# Residue substitutions in a minibinder against a sigma-24-type RNA polymerase subunit

The target is a specialized sigma subunit of DNA-directed RNA polymerase, sigma24, from Eubacteriales; the sequence shown may be one domain of it. Sigma factors guide RNA polymerase to promoters.

Target sequence: MNKEELSRFIEIEKEIKQIKEELKKIAPEYRKDAVTGSTVSFPYIAHQVKIEGYDYNSFFRKVKKIENRLNKKLEELVDTKDKITDYIYNNIPDSELRQILMYKYIDGKSSKQIGEQMGWTSRTIERRLERWSKSCR

The site lies mainly on target helices. Nonpolar residues (F9, I16, L23, F59, F60, V63, L70, L74, L77) form much of its surface, with charged residues such as E13, K20, K64, E67 and D82 among them. Loop residues including I26, P28, I45, V49 and Y54 extend it.

The binder is a 63-residue minibinder with two helices.

Starting design: QSDRLSERERLLAEFERARAALEAAEEEFENNPSSREELRRLARAQKAFLEVMVRILEKLRRV

Computed backbone of the complex, before any changes:
Amino acid sequence: MNKEELSRFIEIEKEIKQIKEELKKIAPEYRKDAVTGSTVSFPYIAHQVKIEGYDYNSFFRKVKKIENRLNKKLEELVDTKDKITDYIYNNIPDSELRQILMYKYIDGKSSKQIGEQMGWTSRTIERRLERWSKSCR
Amino acid sequence: QSDRLSERERLLAEFERARAALEAAEEEFENNPSSREELRRLARAQKAFLEVMVRILEKLRRV
């Protein structure tokens, strides 16, 4: 399992935040559609089918797209957590390194925060992670 | 008597209420598809349901 796969669980939070911001912006938009045909005189004559109202077709299309993304994120969240957890417990014999990896890739803690939890400096946490990453190659 | 519910039970109840409201709004719109008021209600119910889904995902991520 590489670093990209290990980081996937914490990346899901960023994607959920992006979806949340997109959802805030979605609303039916007012549209004043004019169907333009030949102009009979200067620009003040309009050939139009005037549709006053909000574009609900576009709204529901965007909403469905967001719903599909959220369903996929739910599946990814559960699946990714299980895969990372299983990998760490099946492949990392050192219990302290397992704790560091769980803090980093599941809880999303910084090396400073991990050091505070475990009683080590952030530099020590970073060195242990670097050594582990090199040995996995 | 304790009035406390676990956060997960509260989120599940909120999800079920939002889903039921969406289903009701869909049914009402299907019964009266020319109604602008039912269309607005459906749009609001759809957005509210997705907002609940976002909250559930945010809570599950942290647990």
């Amino acid at each position: 399992m590489n670093k990209e796969e290990l980081s996937r669980f914490i990346e899901i939070e960023k994607e959920i935040k992006q979806i949340k911001e997109e959802l805030k912006k979605i609303a039916p938009e007012y549209r004043k559609d004019a169907v333009t045909g030949s102009t009979v005189s200067f620009p003040y004559i309009a050939h139009q089918v005037k549709i006053e109202g909000y574009d609900y077709n576009s709204f529901f299309r965007k909403v469905k797209k967001i719903e599909n993304r959220l369903n996929k994120k739910l599946e990814e969240l559960v699946d990714t957590k299980d895969k990372i957890t299983d990998y760490i417990y099946n492949n990392i014999p050192d219990s302290e390194l397992r704790q560091i990896l769980m803090y980093k890739y599941i809880d999303g803690k910084s090396s400073k925060q991990i050091g505070e939890q475990m009683g080590w400096t952030s530099r020590t946490i970073e060195r242990r992670l670097e050594r582990w990453s090199k040995s996995c190659r | 008597q304790s009035d406390r519910l676990s956060e997960r039970e509260r989120l599940l109840a909120e999800f079920e209420r939002a889903r039921a409201a969406l289903e009701a709004a869909e049914e009402e719109f299907e019964n009266n598809p020319s109604s602008r008021e039912e269309l607005r209600r459906l749009a609001r119910a759809q957005k509210a349901f997705l907002e609940v889904m976002v909250r559930i995902l945010e809570k599950l991520r942290r647990v």

In this design the steady contacts come from helix 2 and the C-terminal loop. L39, L42, A43, Q46, L50, M53, V54 and L57 pack against the target, the side chain of K47 hydrogen-bonds to target backbone, and E58 and R61 form salt bridges with K20 and E13. All structures and outcomes here are computed, not measured, and are no evidence of real binding.

## F15Y

F15 sits on helix 1 of the binder and has no steady contact with the target. The substitution adds a hydroxyl to the ring. F15Y is expected to leave affinity for the target about the same, so the template is unchanged. Y15 also finds no steady partner, which fits the flat prediction. Elsewhere, the R61 side chain gains a hydrogen bond to the backbone of target D107.

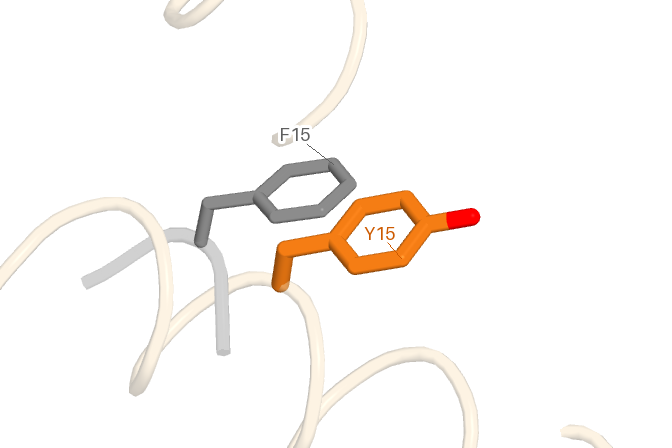
Close-up of F15Y, with the old side chain in gray and the new one in orange; no target residue (blue) is close enough to be drawn. These views use one predicted model apiece and draw its polar contacts as dashes; the text goes by what most predictions agree on, which may be fewer bonds.

## Q46L

Q46, on helix 2, packs against target F60 and V63. Leucine is similar in size but has no polar amide. Q46L was evaluated for its effect on binding to the target, and the predicted call is strongly unfavorable; the template stays. The variant has no reliably modelled placement, so its contacts cannot be read. Loss of the amide's polarity may matter, but a nonpolar neighborhood alone evidently does not make leucine a good choice here.

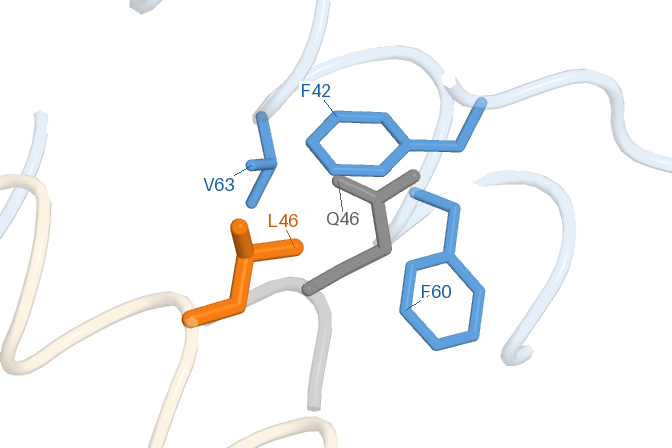
Close-up of Q46L near target residues F42, F60 and V63.

## A43I and Q46Y

Both substitutions are on helix 2. A43 packs against target Y56 and F59, and Q46 against F60 and V63. Computed A43I with Q46Y vs. the template: negative for binding, so neither is kept. Again the model offers no trustworthy placement. Both new side chains are larger, and crowding against the target's aromatic residues is a possible cause, but the pair does not show which substitution is responsible.

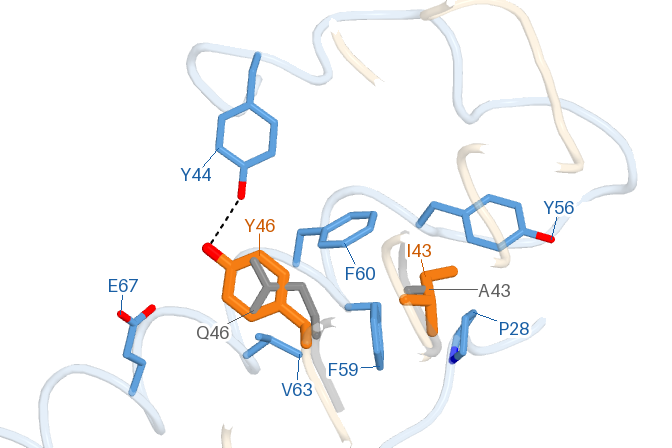
Close-up of A43I and Q46Y near target residues P28, Y44, Y56, F59, F60, V63 and E67.

## R40E

R40, on helix 2, makes only marginal contact with target Y56. Glutamate replaces its positive charge with a negative one. R40E likely favors complex formation, by a plain margin in the predictions, and E40 enters the template. E40 itself still only grazes Y56. The gains lie elsewhere: L39 now packs on V49, and R61 on L77. The charge reversal may contribute, but the contacts at position 40 do not explain the result.

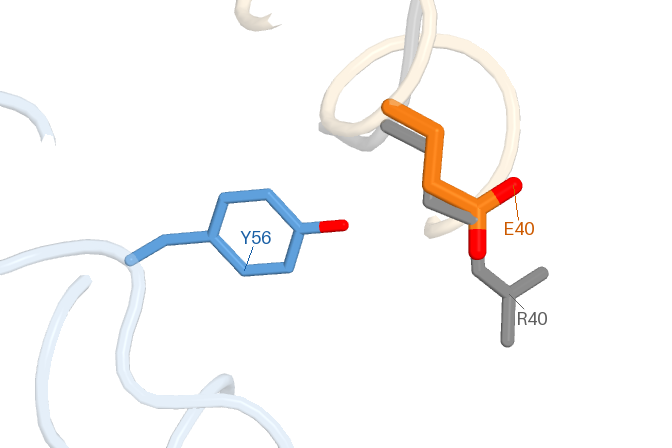
Close-up of R40E near target residue Y56.

## S34T

S34 lies in the loop between the binder's helices, without a steady target contact. Threonine keeps the hydroxyl and adds a methyl group. With S34T in place, the binder plausibly binds the target about the same, and the template keeps S34. T34 makes no steady contact either, consistent with a position that has little direct role. Binder E26 gains packing against target F42, with no predicted benefit overall.

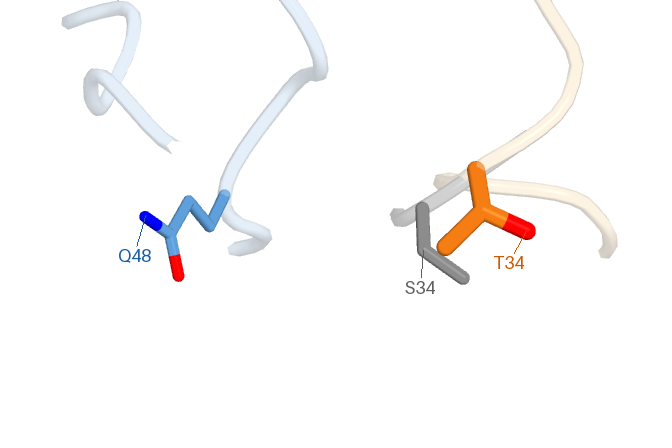
Close-up of S34T near target residue Q48.

## V54A

V54, on helix 2, packs against target K20 and L70. Alanine is smaller and offers less nonpolar surface. Predicted affinity for the target after V54A: greatly reduced. The template retains V54. No dependable placement is available for the variant, so lost contacts cannot be listed. The likely reason is that alanine is too small to replace valine's packing against L70 and the nonpolar part of K20.

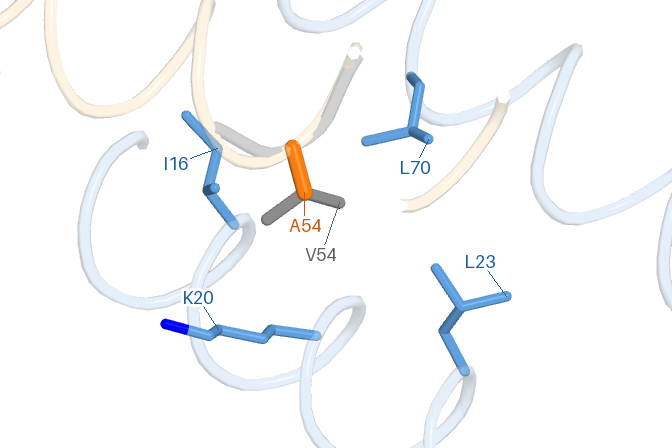
Close-up of V54A, with the variant laid onto the earlier design's pose, near target residues I16, K20, L23 and L70.

## L22M and F49T

L22, on helix 1, has no steady target contact, and F49, on helix 2, only brushes E67. The pair brings in a flexible thioether side chain and replaces an aromatic ring with a small polar group. L22M with F49T is expected to raise affinity for the target, again by a plain margin, and both join E40 in the template.

M22 packs on E67, while T49 has no steady contact. Helix 1 also engages more widely: R8 forms a salt bridge with D82, L12 packs on L74, and F15 packs on L70. R61 loses L77. These added contacts may account for the gain, but the two substitutions are not separated.

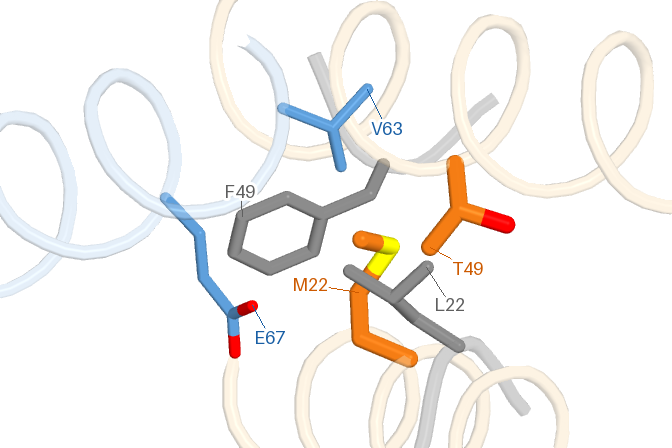
Close-up of L22M and F49T, with the old binder laid onto the new pose, near target residues V63 and E67.

## L39A and E58L

Both positions are on helix 2. L39 packs on target V49 and Y56; E58 packs on K20 and forms a salt bridge with it. L39A with E58L was evaluated for its effect on binding to the target, and the predicted call is unfavorable. The template stands.

A39 keeps Y56 but loses V49. L58 packs on I16 and K17, giving up the salt bridge. F29 gains I51 and R36 gains Y56, yet the R8–D82, L12–L74 and F15–L70 contacts disappear. Lost nonpolar surface at 39 and lost charge at 58 are both plausible causes.

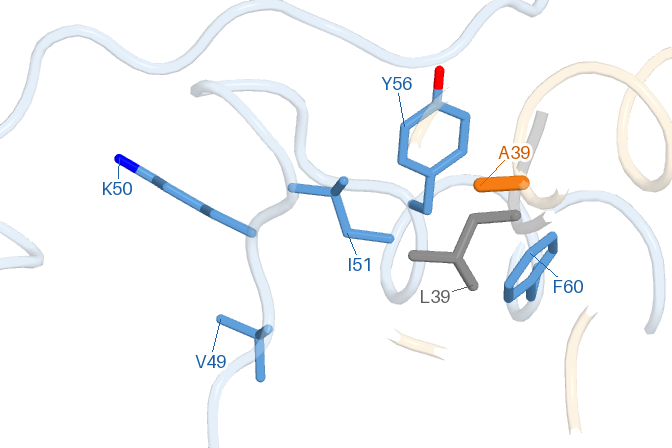
Close-up of L39A near target residues V49, K50, I51, Y56 and F60.

## F29Y

F29, near the end of helix 1, packs on target I45 and F60. Tyrosine keeps the aromatic ring and adds a hydroxyl. Computed F29Y vs. the template: essentially flat for binding, so F29 remains. Y29 still packs on F60 and gains a hydrogen bond to N57, but loses I45; E26 also packs on K64. The new polar contact may offset the lost packing.

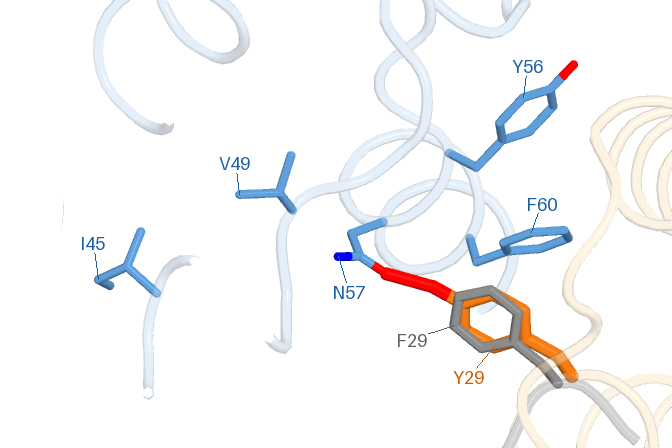
Close-up of F29Y near target residues I45, V49, Y56, N57 and F60.

## F15V and A43V

In the current template F15 packs on target L70, N71 and L74, while A43 packs on F59. The pair shortens the first side chain and enlarges the second. F15V with A43V likely disfavors complex formation, and the template is retained.

V15 only skims L74. V43 reaches P28, Y56 and F59, so more packing at 43 does not rescue the design. Q1 gains a hydrogen bond to Y89, and the L60 backbone one to K81. Losses include the E26–K64 salt bridge, F29 packing on F60, and the K47 hydrogen bond to the K24 backbone. Valine's smaller, non-aromatic side chain may cost contact at 15, although the effects remain combined.

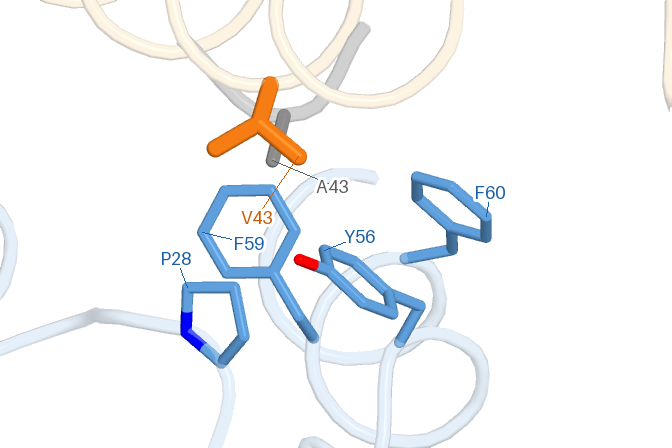
Close-up of A43V near target residues P28, Y56, F59 and F60.

## A43I and R61L

A43 packs on target F59. R61, late in helix 2, packs on F9 and E13, forms a salt bridge with E13, and hydrogen-bonds through its side chain to the I106 backbone. With A43I and R61L in place, the binder plausibly binds the target far worse, and neither is carried forward.

The modelled pose shifts. I43 packs on Y56 and F59, and L61 on F9, I12, E13, I16 and L77. R36 gains a salt bridge with E52, but the R8, L12 and F15–L70 contacts are lost. Leucine cannot replace arginine's charge beside E13, a likely contributor that this pair does not isolate.

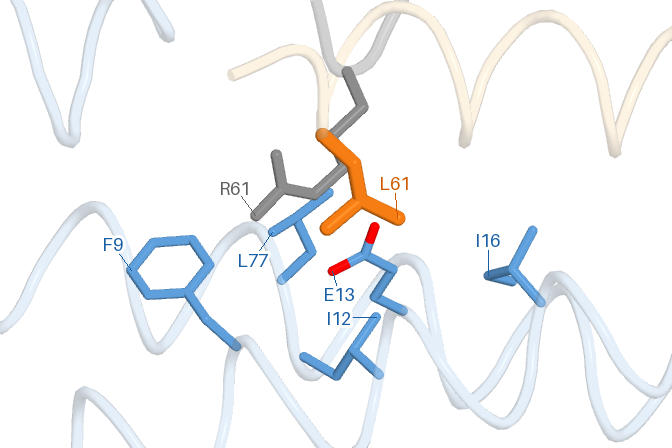
Close-up of R61L, with the old binder laid onto the new pose, near target residues F9, I12, E13, I16 and L77.

## L39A alone

Here L39, packed on target V49 and Y56, is changed without a partner substitution. Predicted affinity for the target after L39A: reduced. L39 stays in the template. A39 retains Y56 but not V49, and the R8–D82, L12–L74 and F15–L70 contacts vanish again. New contacts from L57 to K73, L60 to K81 and R61 to L77 do not compensate. Alanine's smaller nonpolar surface is the likely reason.

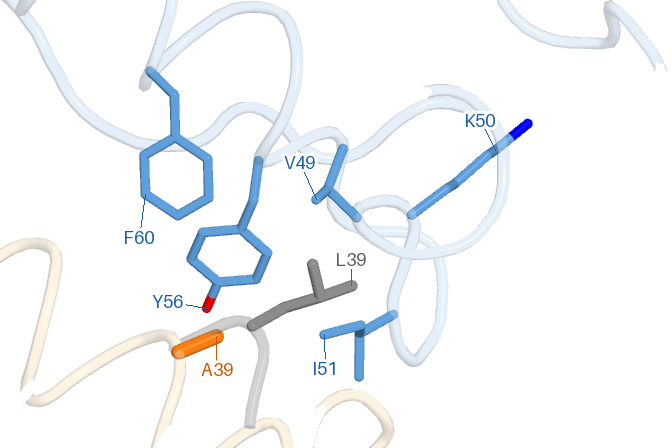
Close-up of L39A as a single substitution near target residues V49, K50, I51, Y56 and F60.

## R19Q and L57I

R19, on helix 1, hydrogen-bonds to target N71. L57, on helix 2, packs on I16, L70 and L74. R19Q with L57I is expected to lower affinity for the target by a large margin, leaving the template as it was.

Q19 has no steady contact, while I57 touches the same residues as L57. R36 and L39 gain I51, and L42 gains I45, but R8, L12 and F15 lose D82, L74 and L70 respectively. Loss of arginine's charge and reach may contribute; the contacts do not settle the share of L57I.

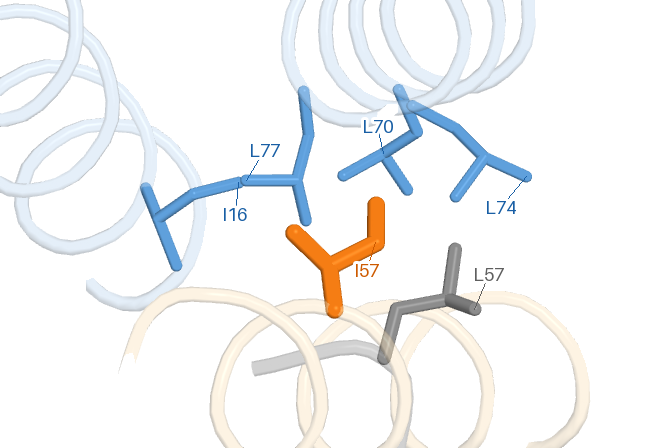
Close-up of L57I, with the old binder laid onto the new pose, near target residues I16, L70, L74 and L77.

## F15Y in the current template

The same substitution now meets a different context: F15 packs on target L70, N71 and L74. F15Y was evaluated for its effect on binding to the target, and the predicted call is strongly unfavorable. F15 is kept.

Y15 has no steady contact. R8–D82, L12–L74 and R19–N71 are lost as well, while R61 gains L77 and a side-chain hydrogen bond to the F9 backbone. The added hydroxyl probably suits the leucine-lined surface poorly, a cost that could not appear while position 15 was unengaged.

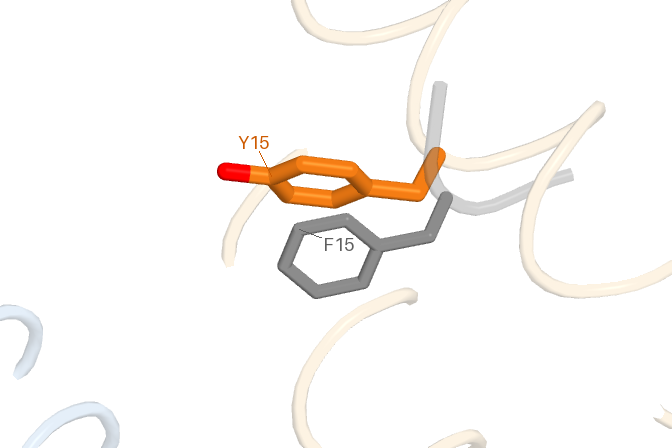
Close-up of F15Y in the current template, with the old binder laid onto the new pose; no target residue is close enough to be drawn.

## E40R and T49F

This pair restores the starting residues at two helix 2 positions while keeping M22. E40 barely meets target Y56, and T49 has no steady contact. Computed E40R with T49F vs. the template: strongly negative for binding, so E40 and T49 remain.

Direct contacts at both positions are essentially unchanged. However, F15 loses L70 and N71, and M22 loses E67; R61 gains L77. The cost therefore appears as weaker engagement by helix 1, though the contacts do not show how either substitution causes it.

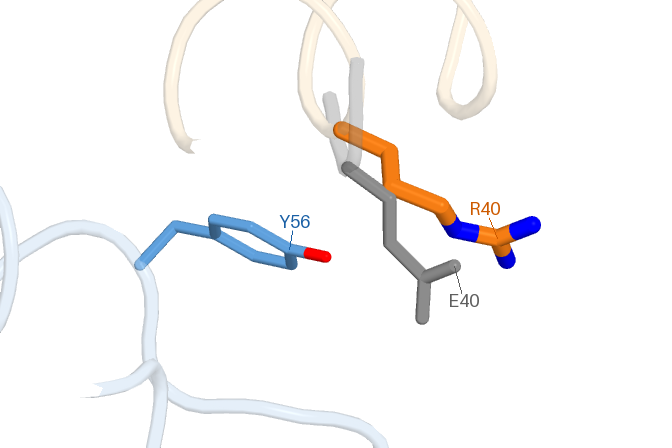
Close-up of E40R near target residue Y56.

## M53F

M53, on helix 2, packs on target L70. Phenylalanine is bulkier and aromatic. M53F likely disfavors complex formation, with a large predicted penalty, and M53 stays. F53 packs on L70, N71 and L74, and L39 gains I51. Yet F15 loses L70 and N71, and M22 loses E67. The larger ring probably competes with F15 for the same target surface.

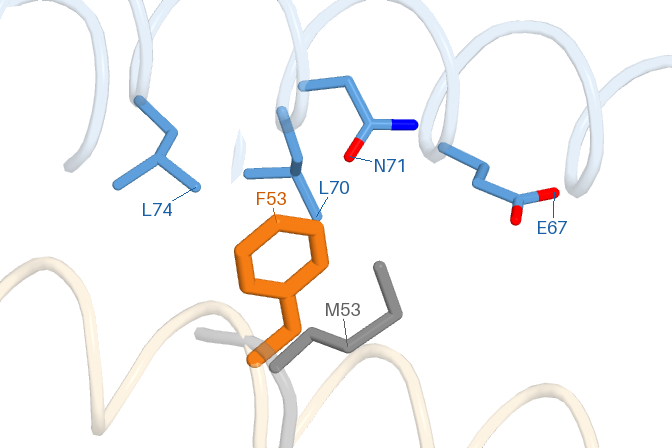
Close-up of M53F near target residues E67, L70, N71 and L74.

## The overall best design

The best-ranked design carries L22M, R40E and F49T, and is predicted to bind far better than the starting design.

Final design: QSDRLSERERLLAEFERARAAMEAAEEEFENNPSSREELERLARAQKATLEVMVRILEKLRRV

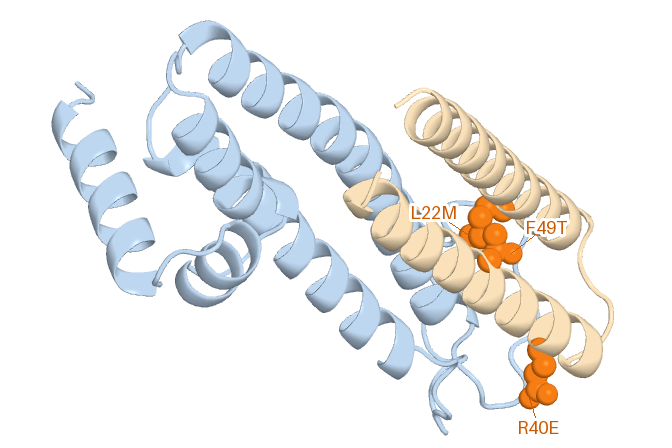
The whole final complex, with the target in pale blue, the binder in pale orange, and side chains that differ from the start as orange spheres.

## What this target wants from a binder

The predictions favor a binder that engages the target with both helices. On helix 2, nonpolar side chains should cover the target's nonpolar surface: leucine at 39 and valine at 54, since alanine is unfavorable at each. Methionine at 53 is preferred to phenylalanine, whose extra packing coincides with lost helix 1 contacts. L42, L50 and L57 also pack there, but L42 and L50 are untested and L57 was changed only alongside R19.

Position 46 favors glutamine. Leucine is strongly unfavorable, and tyrosine fares poorly in a pair. Alanine at 43 is the safer choice, because larger residues appear only in unfavorable pairs.

On helix 1, phenylalanine at 15 suits L70, N71 and L74 once that helix engages; tyrosine is then costly, although it is neutral in the starting design. Position 29 accepts phenylalanine or tyrosine. M22, E40 and T49 belong to the best combination, but only R40E is favorable on its own.

Charge should complement the target: arginine at 8 and 61 faces D82 and E13, and glutamate at 26 and 58 faces K64 and K20. Support for R61, E58 and the hydrogen-bonding R19 comes only from paired substitutions, and R8 and E26 were never changed. What to avoid is trimming nonpolar contacts, removing paired charges, or adding bulk that displaces helix 1.